# Substitutions in a minibinder against a Chlorovirus Mpv17 / PMP22 family protein

A lone phenylalanine stood out among the helical residues of the site studied here, on an Mpv17 / PMP22 family protein from Chlorovirus. Every structure and effect described below came from computational prediction, and none was measured.

Target sequence: MVYLCSEYKTQMTLTVPTSIRLALISTATSVSVDIALQRMSRRKYDLKRTLRTGGFAFTSSFPQNAYFSYIGKVCNGPVQKTMVNQFLFAPVNITAGIAWNLALQNRMGDIKETVRTNILPGLSEGAAYWIPLNMLIFSMVPMQHHFVTFKLAGIPAKFIFVARTNKN

Starting binder, 67 residues in three helices: SAFVEALREEVDDPMTRRIVAVLFEASVRSFEEARRRLSDDDDDDDDKRTLDAILAELRELVASFRN

Each design was made from the template, meaning the best design so far. The first template was the starting binder, which could not be placed on the target with confidence.

Design 1. After binder Leu7 to Tyr in helix 1 and Val11 to Ala in the following loop, predicted binding was worse than the template's. One side chain grew and the other shrank, but neither binder had a reliable placement, so contacts could not explain the decline. Both substitutions were dropped.

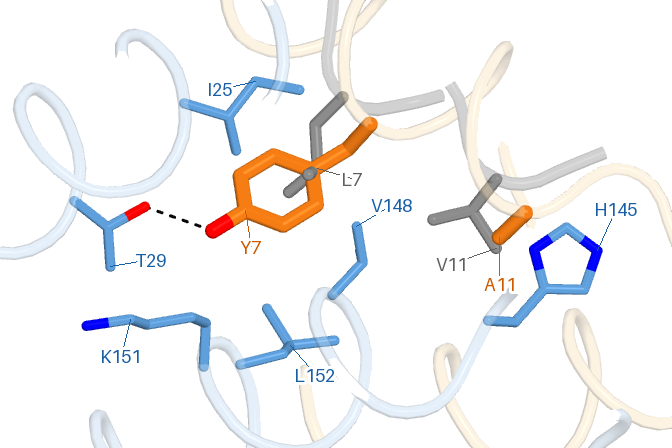
Binder Leu7 to Tyr and Val11 to Ala near target Ile25, Val148 and Leu152, with old side chains gray, new ones orange and target residues blue. Each close-up shows one of several predicted models, with close polar atoms joined by dashes; the text goes by what most predictions agree on, which may be fewer bonds.

Design 2. In silico, binder Phe31 to Met in helix 2 and Thr50 to Val in helix 3 raised affinity for the target. A credible complex emerged, with Met31 against target Phe159 and Val50 against target Arg39. Flexible methionine can mould to an aromatic ring, and valine replaces a hydroxyl with a methyl that may suit arginine's hydrocarbon stem. Either could have been responsible, and both entered the template.

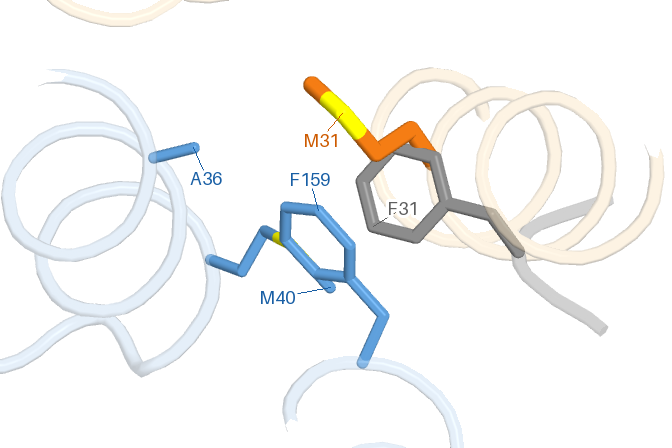
Binder Phe31 to Met beside target Ala36, Met40 and Phe159.

Design 3. With binder Leu23 to Ile and Arg37 to Glu, both in helix 2, the modelled interaction was undermined. Ile23 kept leucine's partners, target Leu133, Ala153 and Pro156. Arg37 had grazed target Arg42 and Lys167, whereas Glu37 grazed only Lys167. Elsewhere, binder Thr16 left target Thr149, binder Ala34 left target Met40, and binder Asp41 lost its salt bridge to target Arg42. These scattered losses suggested a shifted fit, and the template was retained.

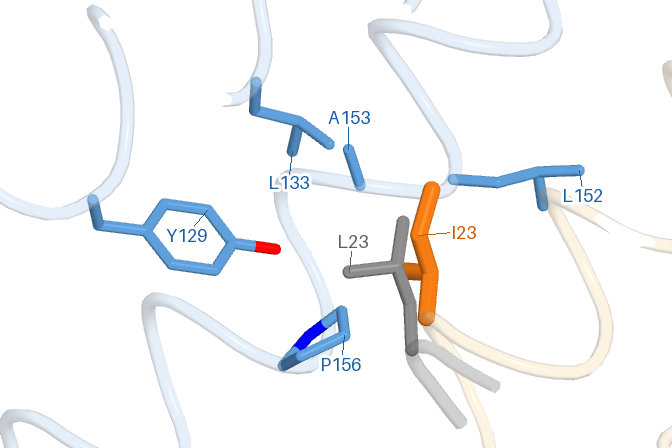
Binder Leu23 to Ile among target Leu133, Ala153 and Pro156.

Design 4. Per the model, binder Met15 to Gln and Arg37 to Tyr, at opposite ends of helix 2, probably lowered affinity. Met15 had rested on target Met140, a nonpolar pairing that glutamine's amide might suit poorly, while Arg37 had made only glancing contacts. The new placement was too uncertain to interpret, and neither substitution was kept.

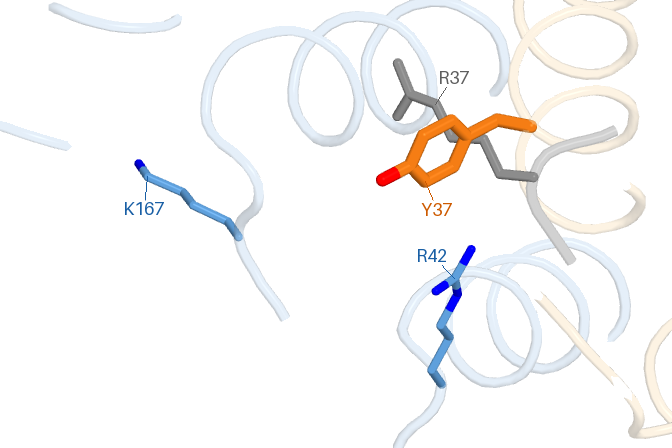
Binder Arg37 to Tyr near target Arg42 and Lys167.

Design 5. In the calculations, binder Glu10 to Asp in helix 1 and Asp13 to Lys in the adjoining loop appeared to compromise binding severely. Glu10 had formed a salt bridge with target Arg21 and lain against target Leu22 and Ile25, while Asp13 had met target Pro142. No dependable complex remained. The shorter acid may have lacked reach, or the charge reversal may have unsettled the loop. Both were discarded.

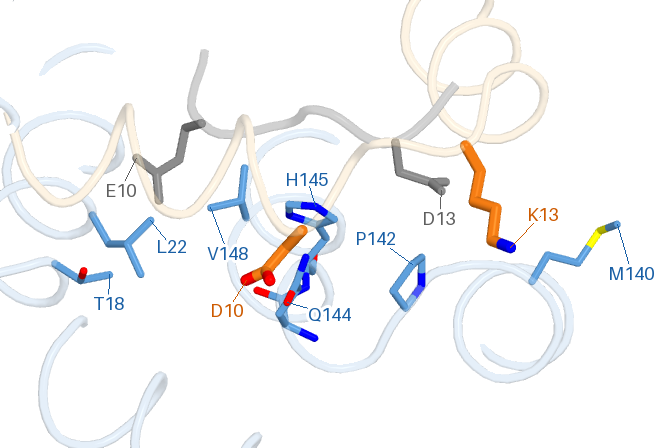
Binder Glu10 to Asp and Asp13 to Lys, laid onto the earlier pose, with target Leu22, Pro142 and His145.

Design 6. Binding after binder Met31 to His and Val50 back to Thr was predicted to be worse than the template's. The defined packing against target Phe159 and Arg39 gave way to an uncertain placement. Both new residues were more polar, consistent with a need for nonpolar contact at one or both positions. Met31 and Val50 stayed.

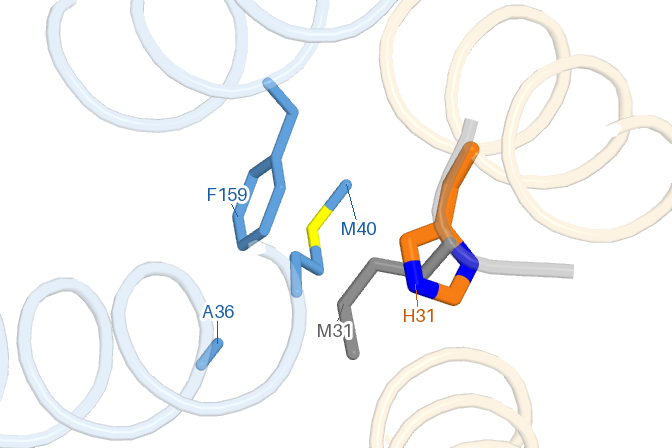
Binder Met31 to His beside target Ala36, Met40 and Phe159.

Design 7. In silico, binder Leu7 to Ala in helix 1 and Asp47 to Glu in helix 3 lowered affinity sharply. Leu7 had spanned target Ile25 and Leu152, and Asp47 had lain against target Arg39 in a salt bridge. The binder could no longer be positioned reliably. Alanine may have left a hydrophobic gap, or glutamate's extra methylene may have misplaced the charge. Neither went forward.

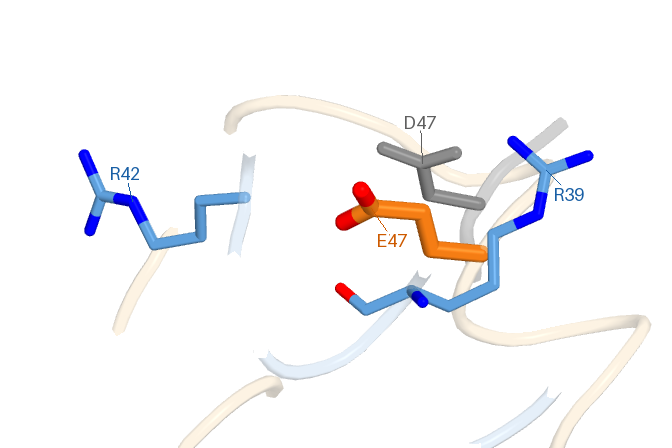
Binder Asp47 to Glu near target Arg39 and Arg42.

Design 8. Due to binder Arg37 to Tyr alone, the predicted interaction was undermined. Tyrosine still brushed target Arg42 but no longer Lys167. Farther away, binder Thr16 lost target Thr149 and binder Phe24 lost target Pro156, so this peripheral position may have influenced how helix 2 sat. Because a defined complex survived here, its disappearance in design 4 pointed to Met15 to Gln. The template kept Arg37.

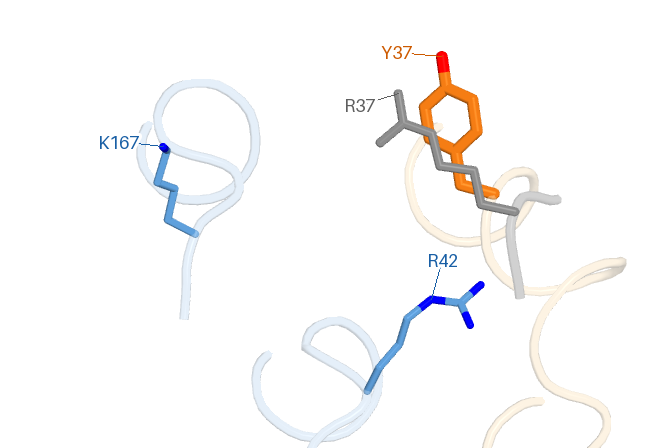
Binder Arg37 to Tyr with target Arg42 and Lys167.

Design 9. Per the model, binder Ser27 to Ile in helix 2 and Leu51 to Trp in helix 3 probably lowered affinity a great deal. Ser27 had sat against target Phe159, and Leu51 had nestled among target Ala36, Arg39 and Met40. Both replacements added bulk where the chains already met, so crowding at either could explain why no trustworthy arrangement was found. The pair was set aside.

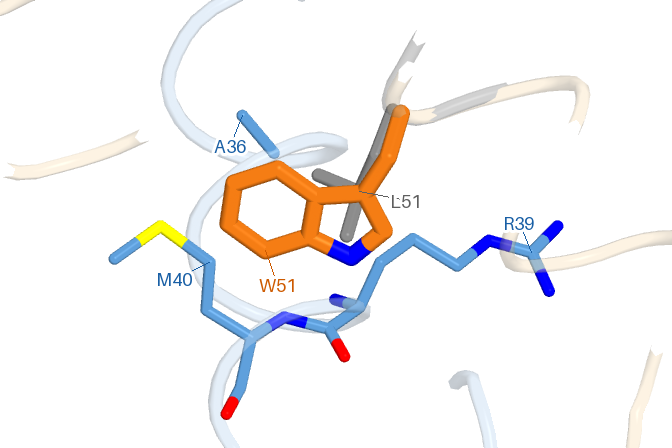
Binder Leu51 to Trp, laid onto the earlier pose, with target Ala36, Arg39 and Met40.

Design 10. As computed, binder Ala2 to Asp and Phe3 to Leu, at the start of helix 1, appeared to be neutral. Position 2 had no consistent partner before or after, and Leu3 met target Ala28 as Phe3 had. That contact apparently did not require an aromatic ring. With nothing gained, the template was unchanged.

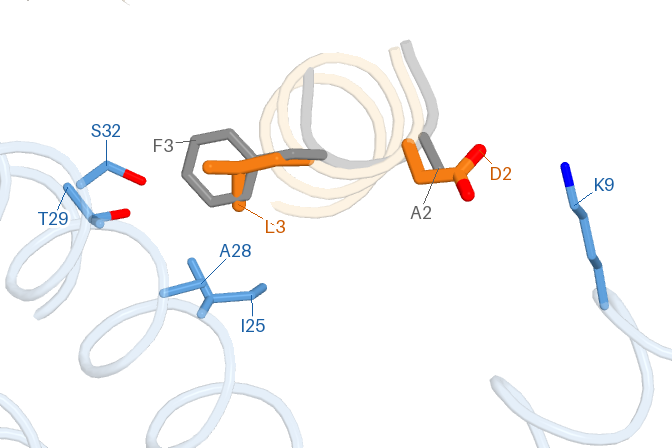
Binder Ala2 to Asp and Phe3 to Leu with target Ile25, Ala28 and Thr29.

Design 11. After binder Thr16 to Leu, early in helix 2, predicted binding was far worse than the template's. Threonine had fitted against target Val141 and Thr149, and this single substitution left the binder without a convincing placement. Leucine is larger and lacks a hydroxyl, so the position probably needed compactness, polarity or both. Thr16 was retained.

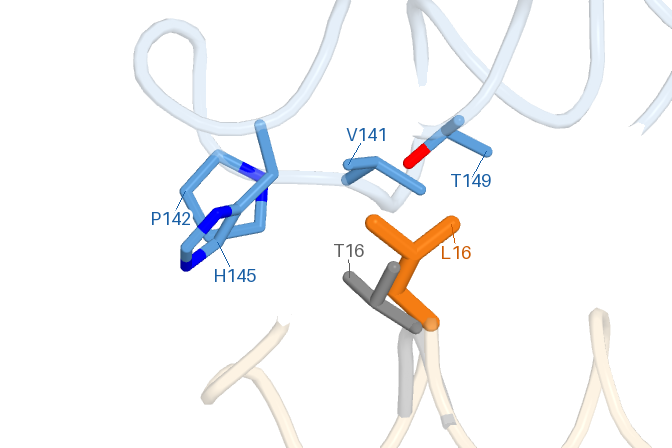
Binder Thr16 to Leu, laid onto the earlier pose, with target Val141, His145 and Thr149.

Design 12. In silico, binder Val50 to Met in helix 3 lowered affinity. Valine had leaned on target Arg39, whereas the longer methionine lay against target Ile35 instead. Being nonpolar was apparently insufficient, and a short side chain beside the arginine seemed the better match. Val50 remained.

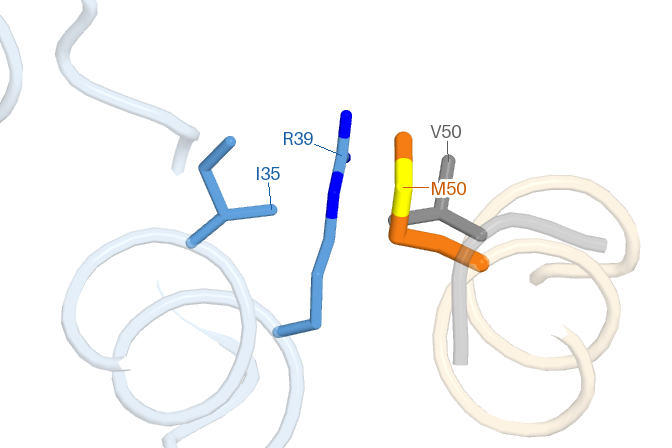
Binder Val50 to Met with target Ile35 and Arg39.

Design 13. Due to binder Leu58 to Phe in helix 3, the modelled interaction was greatly reinforced. Leucine had made no stable contact, while the ring lightly reached target Ser32, Val33 and Ile155. Binder Glu10 gained packing against target Arg21, binder Thr16 traded target Thr149 for His145, binder Leu23 traded target Leu133 for Leu152, and binder Val11 left target Val148. The ring's faint contacts hardly explained so large a gain, which may have reflected a wider resettling of the interface. This became the template.

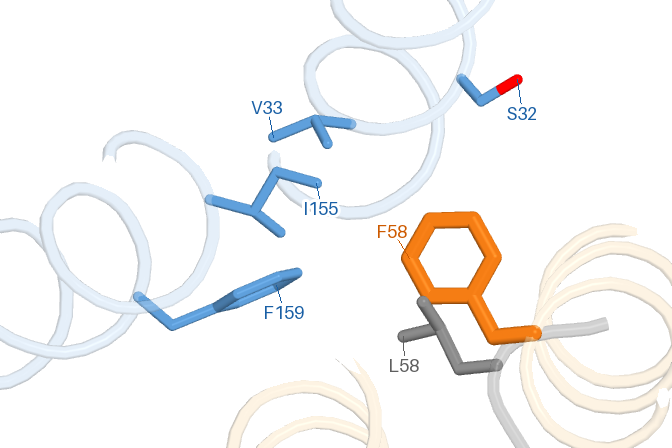
Binder Leu58 to Phe near target Ser32, Val33 and Ile155.

Design 14. Per the model, binder Met31 to Ile and Ala34 to Leu in helix 2 probably lowered affinity. Ile31 still met target Phe159, and Leu34 kept target Met40 while adding Val162 and Ala163. Binder Phe58 settled onto target Ile155, but binder Ser27 lost target Phe159 and binder Ile54 lost target Ile35. Branching or added bulk may have displaced neighbouring packing, outweighing the new contacts. Neither substitution was adopted.

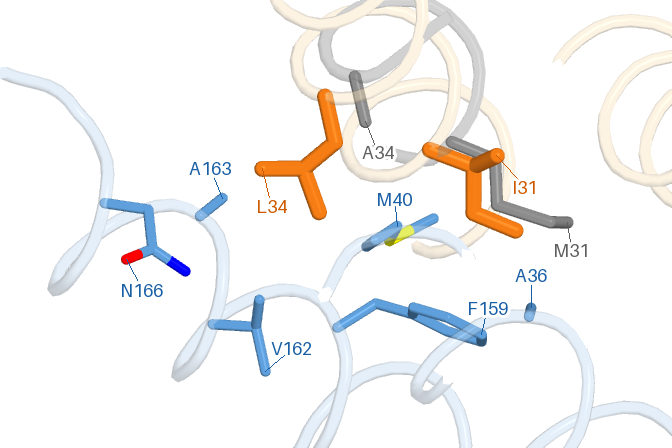
Binder Met31 to Ile and Ala34 to Leu with target Met40, Phe159, Val162 and Ala163.

Design 15. In the calculations, binder Phe24 to Trp in helix 2 appeared to compromise binding. Tryptophan kept target Leu152 and Ile155, reached Thr29, and hydrogen-bonded to the Leu152 backbone. Binder Val11 and Phe58 gained packing on target Val148 and Ser32, respectively. However, binder Leu23 slipped from target Leu152 to Leu133, and binder Asp41 lost its salt bridge to target Arg42. The contacts offered no clear explanation, although the larger ring may have strained the fit. Phe24 stayed.

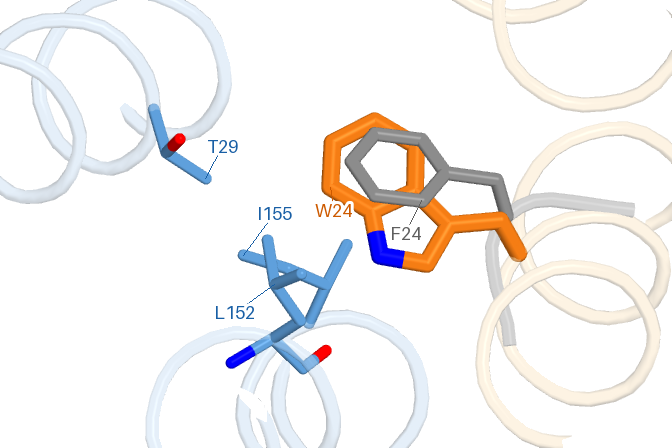
Binder Phe24 to Trp among target Thr29, Leu152 and Ile155.

Design 16. Binding after binder Arg29 to Leu and Arg35 to Ile, both in helix 2, was predicted to be better than the template's. Neither arginine had engaged the target steadily, nor did Leu29, but Ile35 lay against target Met40. Binder Phe3 gained target Ile25, binder Ala26 took over target Pro156 from binder Leu23, and binder Ser27 moved from target Phe159 to Ile155. The salt bridge from binder Asp41 to target Arg42 disappeared here too, so it seemed dispensable. The new nonpolar contact at Met40 was a plausible cause, though neither substitution was tested alone. Both were kept.

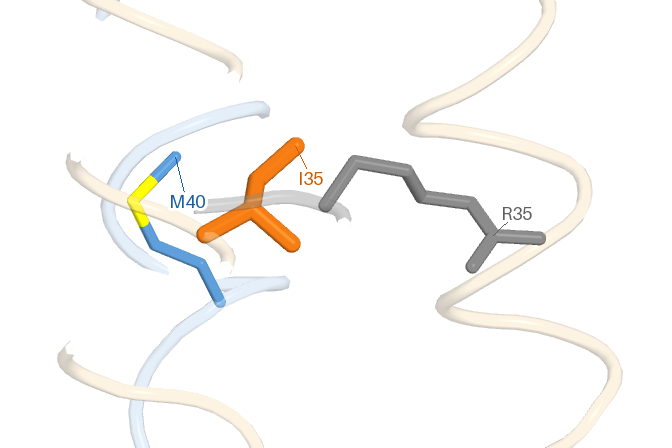
Binder Arg35 to Ile beside target Met40, with the old binder laid onto the new pose.

Design 16 was the best overall, with a confidently modelled interface and far better predicted binding than the start. It carried Arg29 to Leu, Phe31 to Met, Arg35 to Ile, Thr50 to Val and Leu58 to Phe.

Final sequence: SAFVEALREEVDDPMTRRIVAVLFEASVLSMEEAIRRLSDDDDDDDDKRVLDAILAEFRELVASFRN

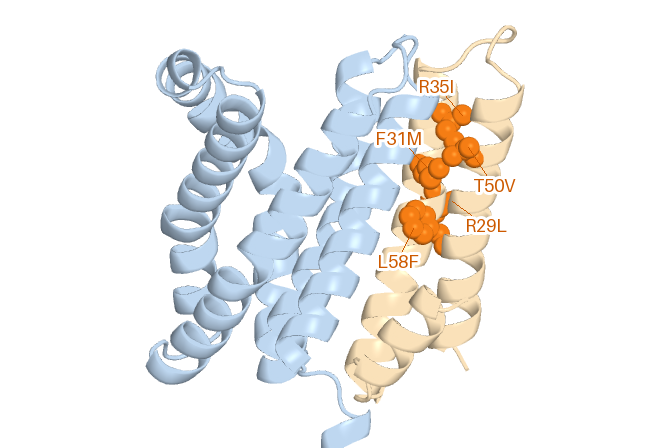
The final complex, with the target pale blue, the binder pale orange and side chains that differ from the start as orange spheres.

The predictions favored a nonpolar binder face with carefully sized side chains. Binder Leu7, Val20, Leu23 and Phe24 gathered around target Leu152, flexible binder Met31 met target Phe159, and aromatic binder Phe58, the clearest single gain, reached target Ile155. Binder Ala34, Ile35, Leu38 and Leu51 surrounded target Met40, while binder Met15 covered target Met140. Around this face, the favored design paired binder acids Glu10, Asp40 and Asp47 with target Arg21, Arg42 and Arg39, respectively. It also kept compact Thr16, short nonpolar Val50, and Arg37, which finally hydrogen-bonded to the backbone of target Ala163.

The predictions argued against leucine at binder position 16, tryptophan at 24, tyrosine at 37 and methionine at 50. Less certainly, since the substitutions came in pairs, they disfavored shortening binder Leu7 or Glu10, making Met15 or Met31 polar, and enlarging Ser27, Ala34 or Leu51. Extra bulk was rewarded where a side chain had fallen short of the target, and generally penalized where the two already met.